Biochemist: Our target is a PqqD family protein from Candidatus Thiomargarita nelsonii, possibly just one domain of it. The site combines helices, strands and loops, and the binder is a nanobody, numbered sequentially rather than by an antibody scheme.

Target: MKTNKPSRKSDILLQEIGNEVFLYDPSKGNLHVLNPTAILVWNQCDGEHTLTEIEENLRENFQVADEIELHSDVIEIVQNFTELGVLSNNEVING

Starting nanobody: QVQLQESGGGLVQAGGSLRLSCAASGSISRGNDMGWYRQAPGKQREFVAISYFRILDYAGSVKGRFTISRDNAKNTVYLQMNSLEPEDTAVYYCNVIREGQRYWGQGTQVTVSA

Predicted structure:
Amino acid sequence: MKTNKPSRKSDILLQEIGNEVFLYDPSKGNLHVLNPTAILVWNQCDGEHTLTEIEENLRENFQVADEIELHSDVIEIVQNFTELGVLSNNEVING
Amino acid sequence: QVQLQESGGGLVQAGGSLRLSCAASGSISRGNDMGWYRQAPGKQREFVAISYFRILDYAGSVKGRFTISRDNAKNTVYLQMNSLEPEDTAVYYCNVIREGQRYWGQGTQVTVSA
């Protein structure tokens, strides 16, 4: 069974302002501030990483407070991007 | 809309410890990050630590010395700061991201003397 590989829309930009990072959606004029964890997930939404691979990258780069629920957390993070309308092909396979 | 109240700052000698607390006035879920930034005099505000879902992140300069934790039922985030050094001297700001906006507390001063 193939896993969904989330992919960001090509016109969504990361912008640094005052050492903070924002997603900018020019079609809607929206700015959304991202924390460093969300930035890493966003950068891996390149159409080439499964949710499992994103999870593994998070474990390599951050301290995970509860590994049992990390997969569900990754799903929710990606779903938040989906709800913002910044991902292409936005269905997330239920885990 | 969200009000944040920090506490626990103060003066401490190098090598010492402090524990910061920050309580939010509104309902905060695990999907709203809560964390800490700091600003030394004449510098830009910089990232210290964040708790977002079950994922923790730390600035490299504090990793291994600082521990962030949170109690979502109390809408509170904590920063345990150990092995403090003079370069940790700053105003420490609690923050949360809610609905795409970052909200800040008023800050608590941490001063580490040699």

Structural biologist: Every structure and binding effect here is predicted by computation, not measured. Each variant is compared with the parent, the best design so far.

Biochemist: Take Y52G with D57Q, in CDR2. Y52 rests on the target's N35, T37 and I77, and D57 on its F62. Gain, loss or neutral?

Structural biologist: A large predicted loss, with no reliable binding pose. Removing the tyrosine ring probably leaves a hole, but either replacement could be responsible.

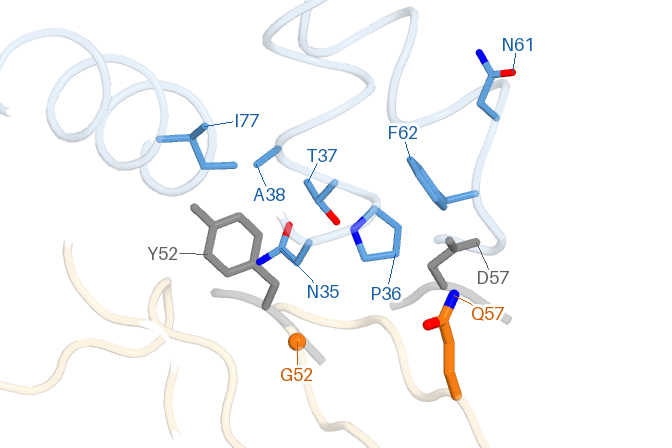
Y52G and D57Q near target N35, T37, F62 and I77, with old side chains gray, new ones orange and target residues blue. Only one of the repeated predictions is pictured each time, with dashes for its possible hydrogen bonds; the description keeps to bonds found in a majority of the models.

Biochemist: R30, in CDR1, forms salt bridges with the target's D73 and E76. Can I order R30K without worrying about binding?

Structural biologist: Yes, predicted binding holds steady. Lysine keeps the positive charge and both bridges. The parent stays.

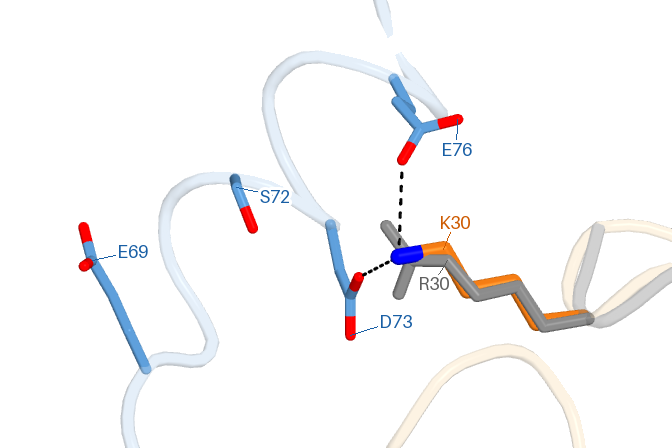
R30K near target D73 and E76.

Biochemist: In CDR2, I55 nestles against target T37, L58, F62 and L70, while Y58 grazes Q63. Does I55A with Y58N enhance affinity?

Structural biologist: No, predicted affinity is greatly diminished, and the pose becomes uncertain. Alanine is probably too small for that hydrophobic patch, though Y58N may contribute.

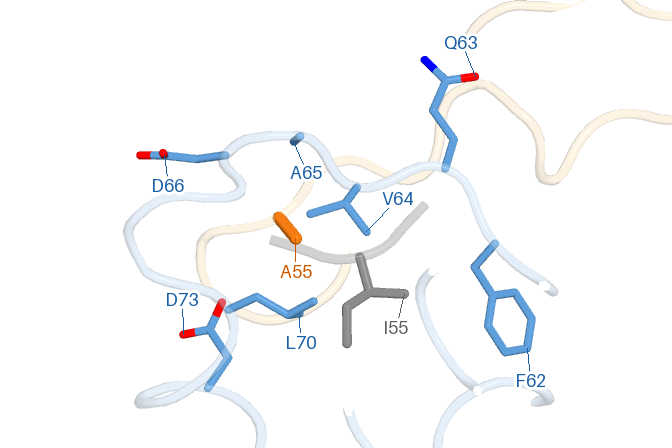
I55A, laid onto the parent's pose, near target F62 and L70.

Biochemist: L56, also in CDR2, lies against target Q63 and A65 and makes a backbone-to-backbone hydrogen bond with Q63. With only L56S, would binding remain the same?

Structural biologist: No, it is predicted to decrease, and no dependable pose emerges. A small polar side chain may support this stretch of backbone less well.

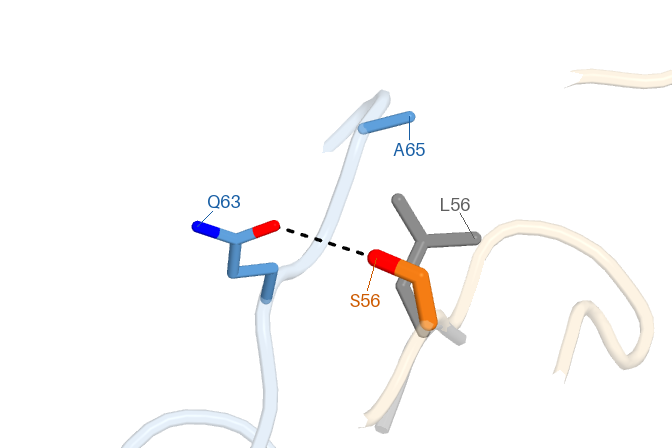
L56S near target Q63 and A65.

Biochemist: Back to R30 and its bridges to target D73 and E76. Does R30G hurt or help?

Structural biologist: Neither, in the prediction, so the parent stays. Glycine makes no lasting contact, which suggests those bridges add little, perhaps because water competes for the charges.

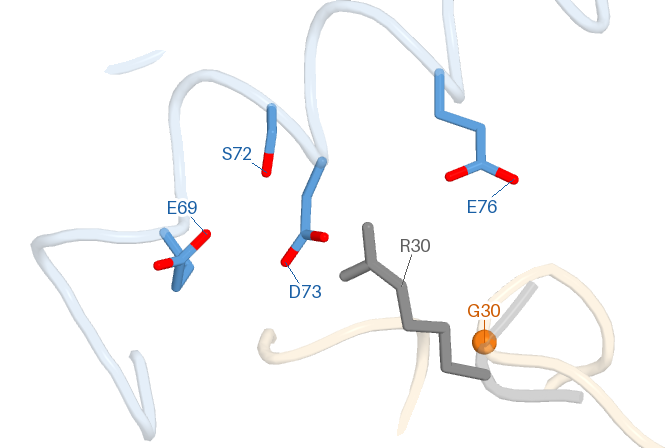
R30G near target D73 and E76.

Biochemist: Does L56I undermine what the parent does at target Q63 and A65?

Structural biologist: No, its predicted binding keeps pace, without displacing the parent. The backbone bond to Q63 survives although the packing goes. Set beside serine, this suggests hydrophobic bulk matters more than leucine's exact contacts.

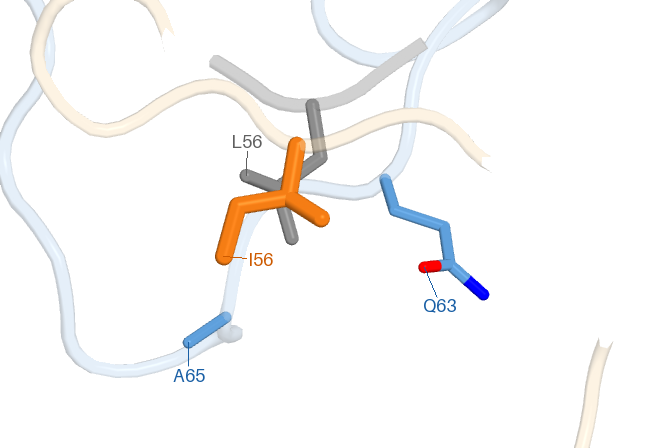
L56I near target Q63 and A65.

Biochemist: Q101, in CDR3, only brushes the target's V33. How would you label Q101A?

Structural biologist: A predicted gain, and it becomes the parent. Alanine still only brushes V33, and the binder's I55 loses contact with target L58. The contacts don't explain the improvement.

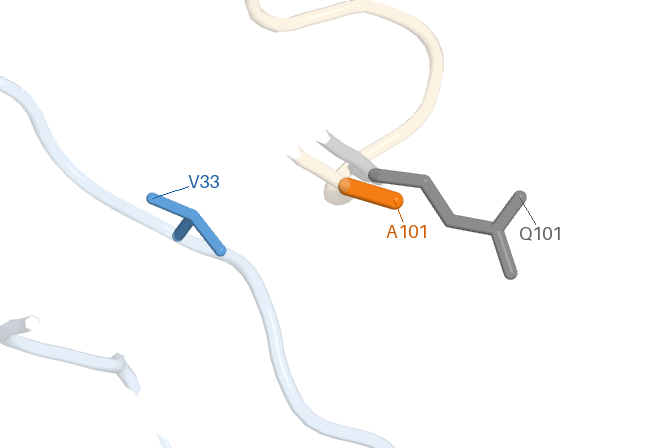
Q101A near target V33.

Biochemist: In this parent, I97 of CDR3 sits against target V33 and N35. Is I97R safe to order?

Structural biologist: No, predicted binding drops sharply, with no convincing pose. A long, charged side chain probably fits poorly where a compact hydrophobic one meets valine.

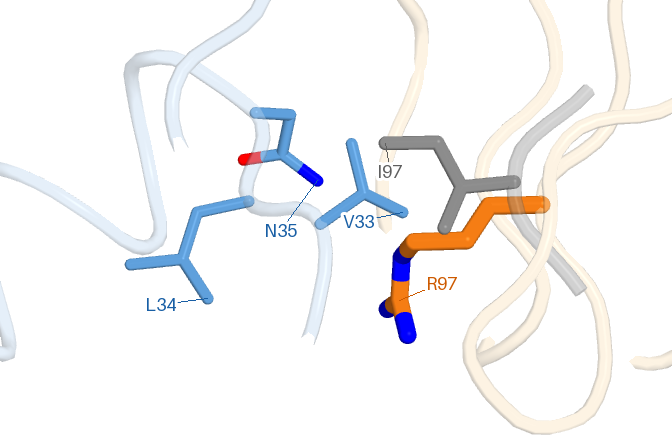
I97R near target V33, L34 and N35.

Biochemist: R54, in CDR2, contacts target D66, E69 and D73, with salt bridges to the first two. Its backbone hydrogen-bonds to D73 and to the backbone of A65. Does R54H enhance affinity?

Structural biologist: Yes, predicted affinity is enhanced, and R54H joins Q101A in the parent. Histidine keeps the packing and backbone bonds and adds a hydrogen bond to D73. Both salt bridges go, as does the one from binder R30 to D73. A compact hydrogen-bonding ring may suit this acidic patch better than a flexible charge.

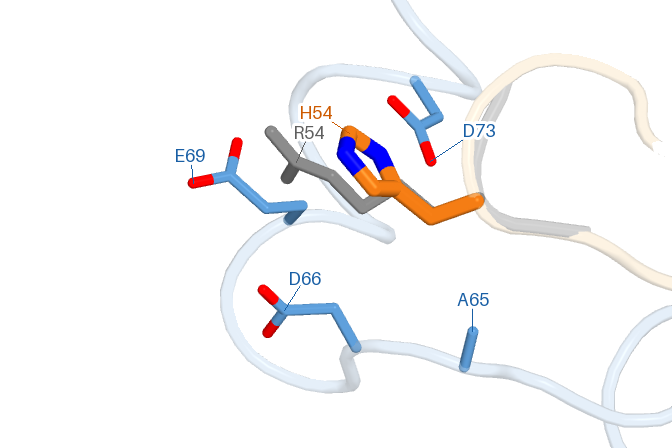
R54H near target A65, D66, E69 and D73.

Biochemist: Y52 now touches target N35, T37, A38 and I77. If Y52M were the only difference, would binding stay the same?

Structural biologist: No, it is predicted to fall steeply. Methionine keeps only T37 and I77. Binder H54 loses its packing against D66 and D73, and L56 against A65, although R30 regains its D73 bridge. The broad, rigid ring seems to seat the whole loop.

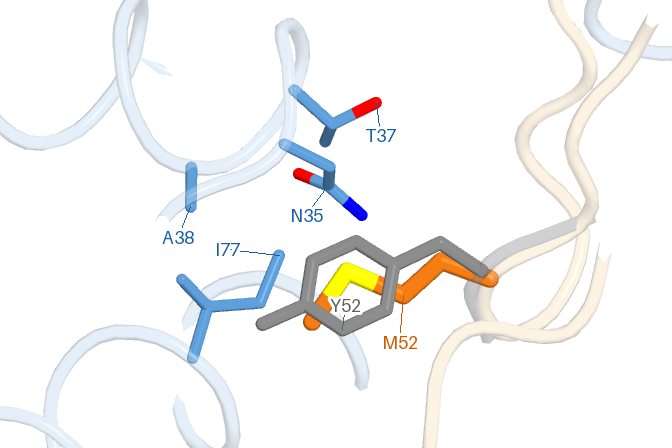
Y52M near target N35, T37, A38 and I77.

Biochemist: L56 still has its backbone bond to target Q63 and its packing against Q63 and A65. Does L56D help or hurt?

Structural biologist: It hurts predicted binding badly. Aspartate has no stable contact, and binder H54 loses its backbone bond to A65 and its packing against D66 and E69. Like serine, it lacks hydrophobic bulk, and the acidic surface nearby may also repel it.

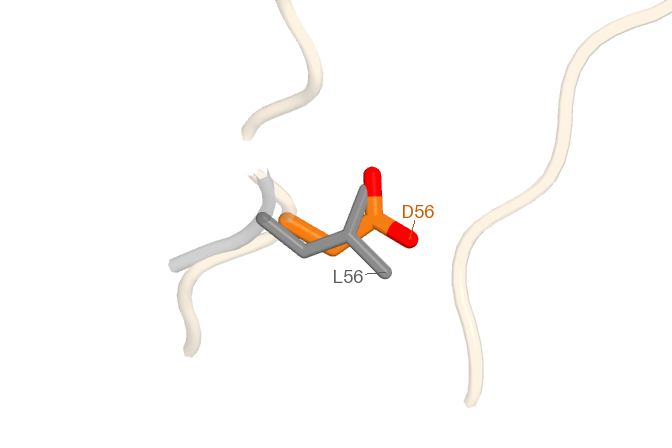
L56D, with the parent laid onto the new pose and no target residue close enough to draw.

Biochemist: F53, in CDR2, lies across D73, E76 and I77 of a target helix. Does F53S undermine the parent?

Structural biologist: Yes, severely in the prediction, leaving no trustworthy pose. Serine probably cannot cover I77 and the carbon portions of those acidic side chains as the ring does.

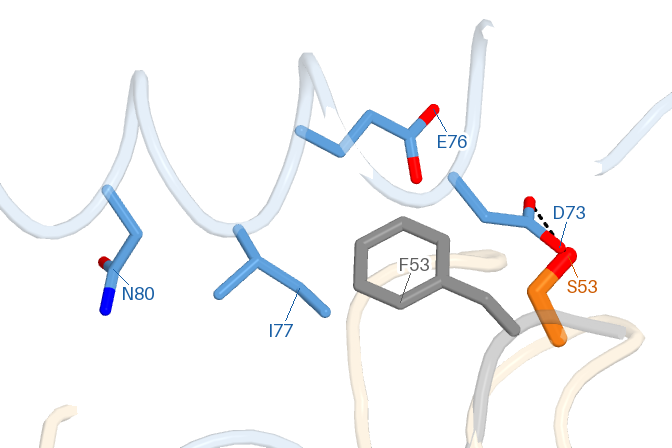
F53S near target D73, E76 and I77.

Biochemist: In CDR1, R30 by now has no persistent contact, while D33 touches and hydrogen-bonds to target N35. Is R30I with D33A a gain, a loss or neutral?

Structural biologist: A predicted gain, and both carry forward. I30 makes no lasting contact either, and A33 still touches N35 without the hydrogen bond. Shedding charges that do little may help, but neither replacement can be credited alone.

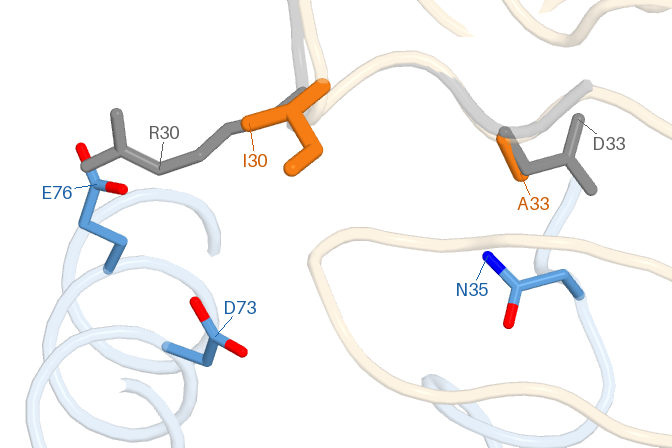
R30I and D33A near target N35, D73 and E76.

Biochemist: I55 currently contacts target T37, F62 and L70. Could I order I55E without losing binding?

Structural biologist: No, expect a large drop. The nanobody adopts a different pose, and glutamate keeps only F62. Burying a charge in that hydrophobic patch is probably too costly.

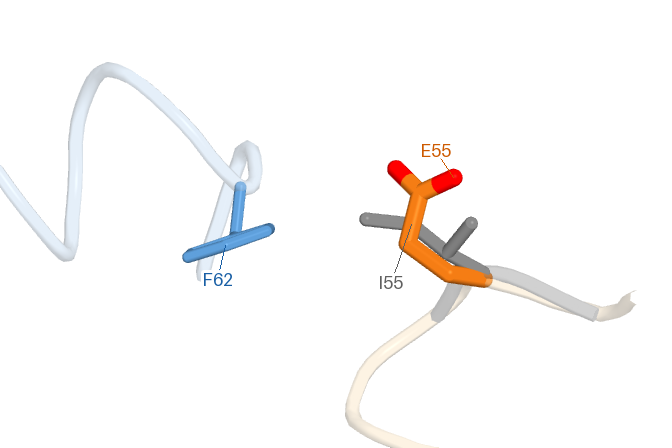
I55E near target F62, with the parent laid onto the new pose.

Biochemist: Y52 retains target N35, T37, A38 and I77, and G100 in CDR3 bonds backbone to backbone with V33. Does Y52D with G100K improve affinity?

Structural biologist: No, predicted affinity is far lower. D52 hydrogen-bonds to N35 and T37 but loses A38 and I77. K100 touches target H32 and L84 but lacks the backbone bond. The new contacts apparently cannot replace the old, though the two effects can't be separated.

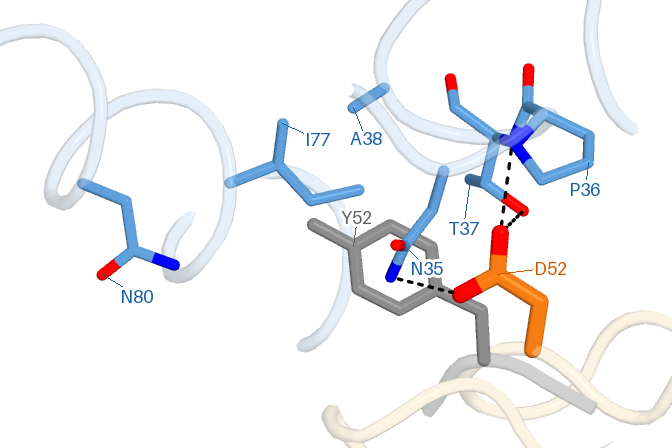
Y52D near target N35, T37, A38 and I77.

Biochemist: F53 covers target D73, E76 and I77, while H54 touches D66, E69 and D73 and hydrogen-bonds to A65 and D73. Would F53H with H54L leave binding unchanged?

Structural biologist: No, predicted binding decreases greatly, and the pose is unresolved. Histidine is more polar than phenylalanine, and leucine's side chain cannot hydrogen-bond to D73. Either could be the cause.

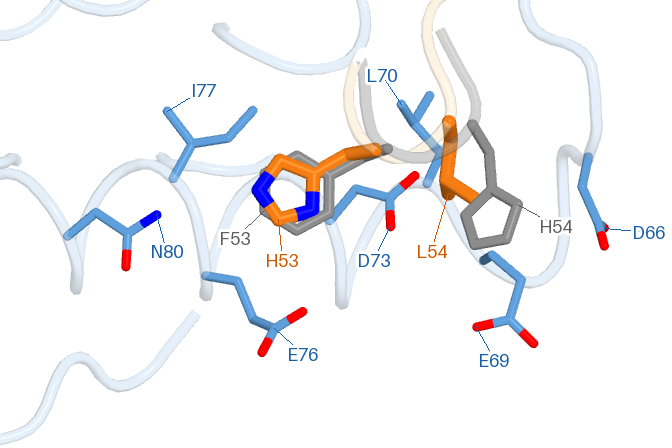
F53H and H54L, laid onto the parent's pose, near target D66, E69, D73, E76 and I77.

Biochemist: I97 still meets target V33 and N35. Does I97H hurt or help?

Structural biologist: It hurts heavily in the prediction. Histidine keeps V33 but loses N35, and binder G100 loses its backbone bond to V33. Together with arginine, this suggests the spot needs a compact hydrophobic side chain.

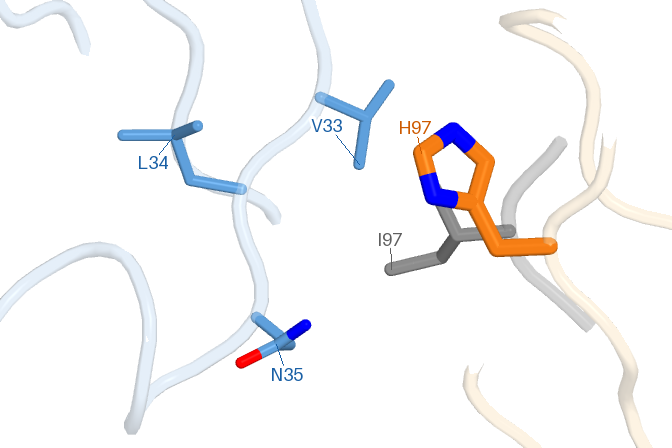
I97H near target V33, L34 and N35.

Biochemist: Which design is best overall?

Structural biologist: The one carrying R30I, D33A, R54H and Q101A. Its predicted binding is far better than the starting nanobody's, and its interface is modelled with confidence.

Final nanobody: QVQLQESGGGLVQAGGSLRLSCAASGSISIGNAMGWYRQAPGKQREFVAISYFHILDYAGSVKGRFTISRDNAKNTVYLQMNSLEPEDTAVYYCNVIREGARYWGQGTQVTVSA

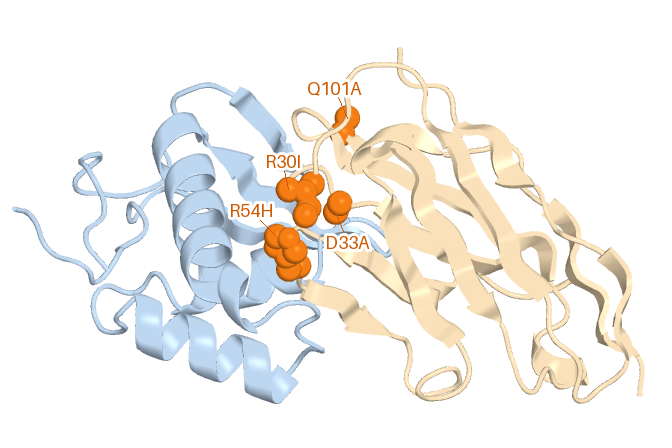
The whole final complex, with the target pale blue, the binder pale orange and the side chains that differ from the start as orange spheres.

Biochemist: So what does this target want from a binder?

Structural biologist: The predictions favor an interface carried mainly by CDR2. They favor tyrosine at 52 over target N35, T37, A38 and I77, phenylalanine at 53 along the helix, and isoleucine at 55 against F62 and L70. Position 54 does better with histidine than arginine, and 56 takes leucine or isoleucine. Both also bond to the target's backbone, at A65 and Q63 respectively.

In CDR3, they favor isoleucine at 97 against target V33, and alanine over glutamine at 101. The final model also has G100's backbone bond to V33 and a salt bridge from binder R102 to target E20, though neither is tested alone. CDR1 does well without its charges at 30 and 33.

Avoid giving up the aromatic rings, putting polar or charged side chains at 55, 56 or 97, or assuming that an acidic surface needs salt bridges. Close packing and backbone hydrogen bonds appear to matter more here.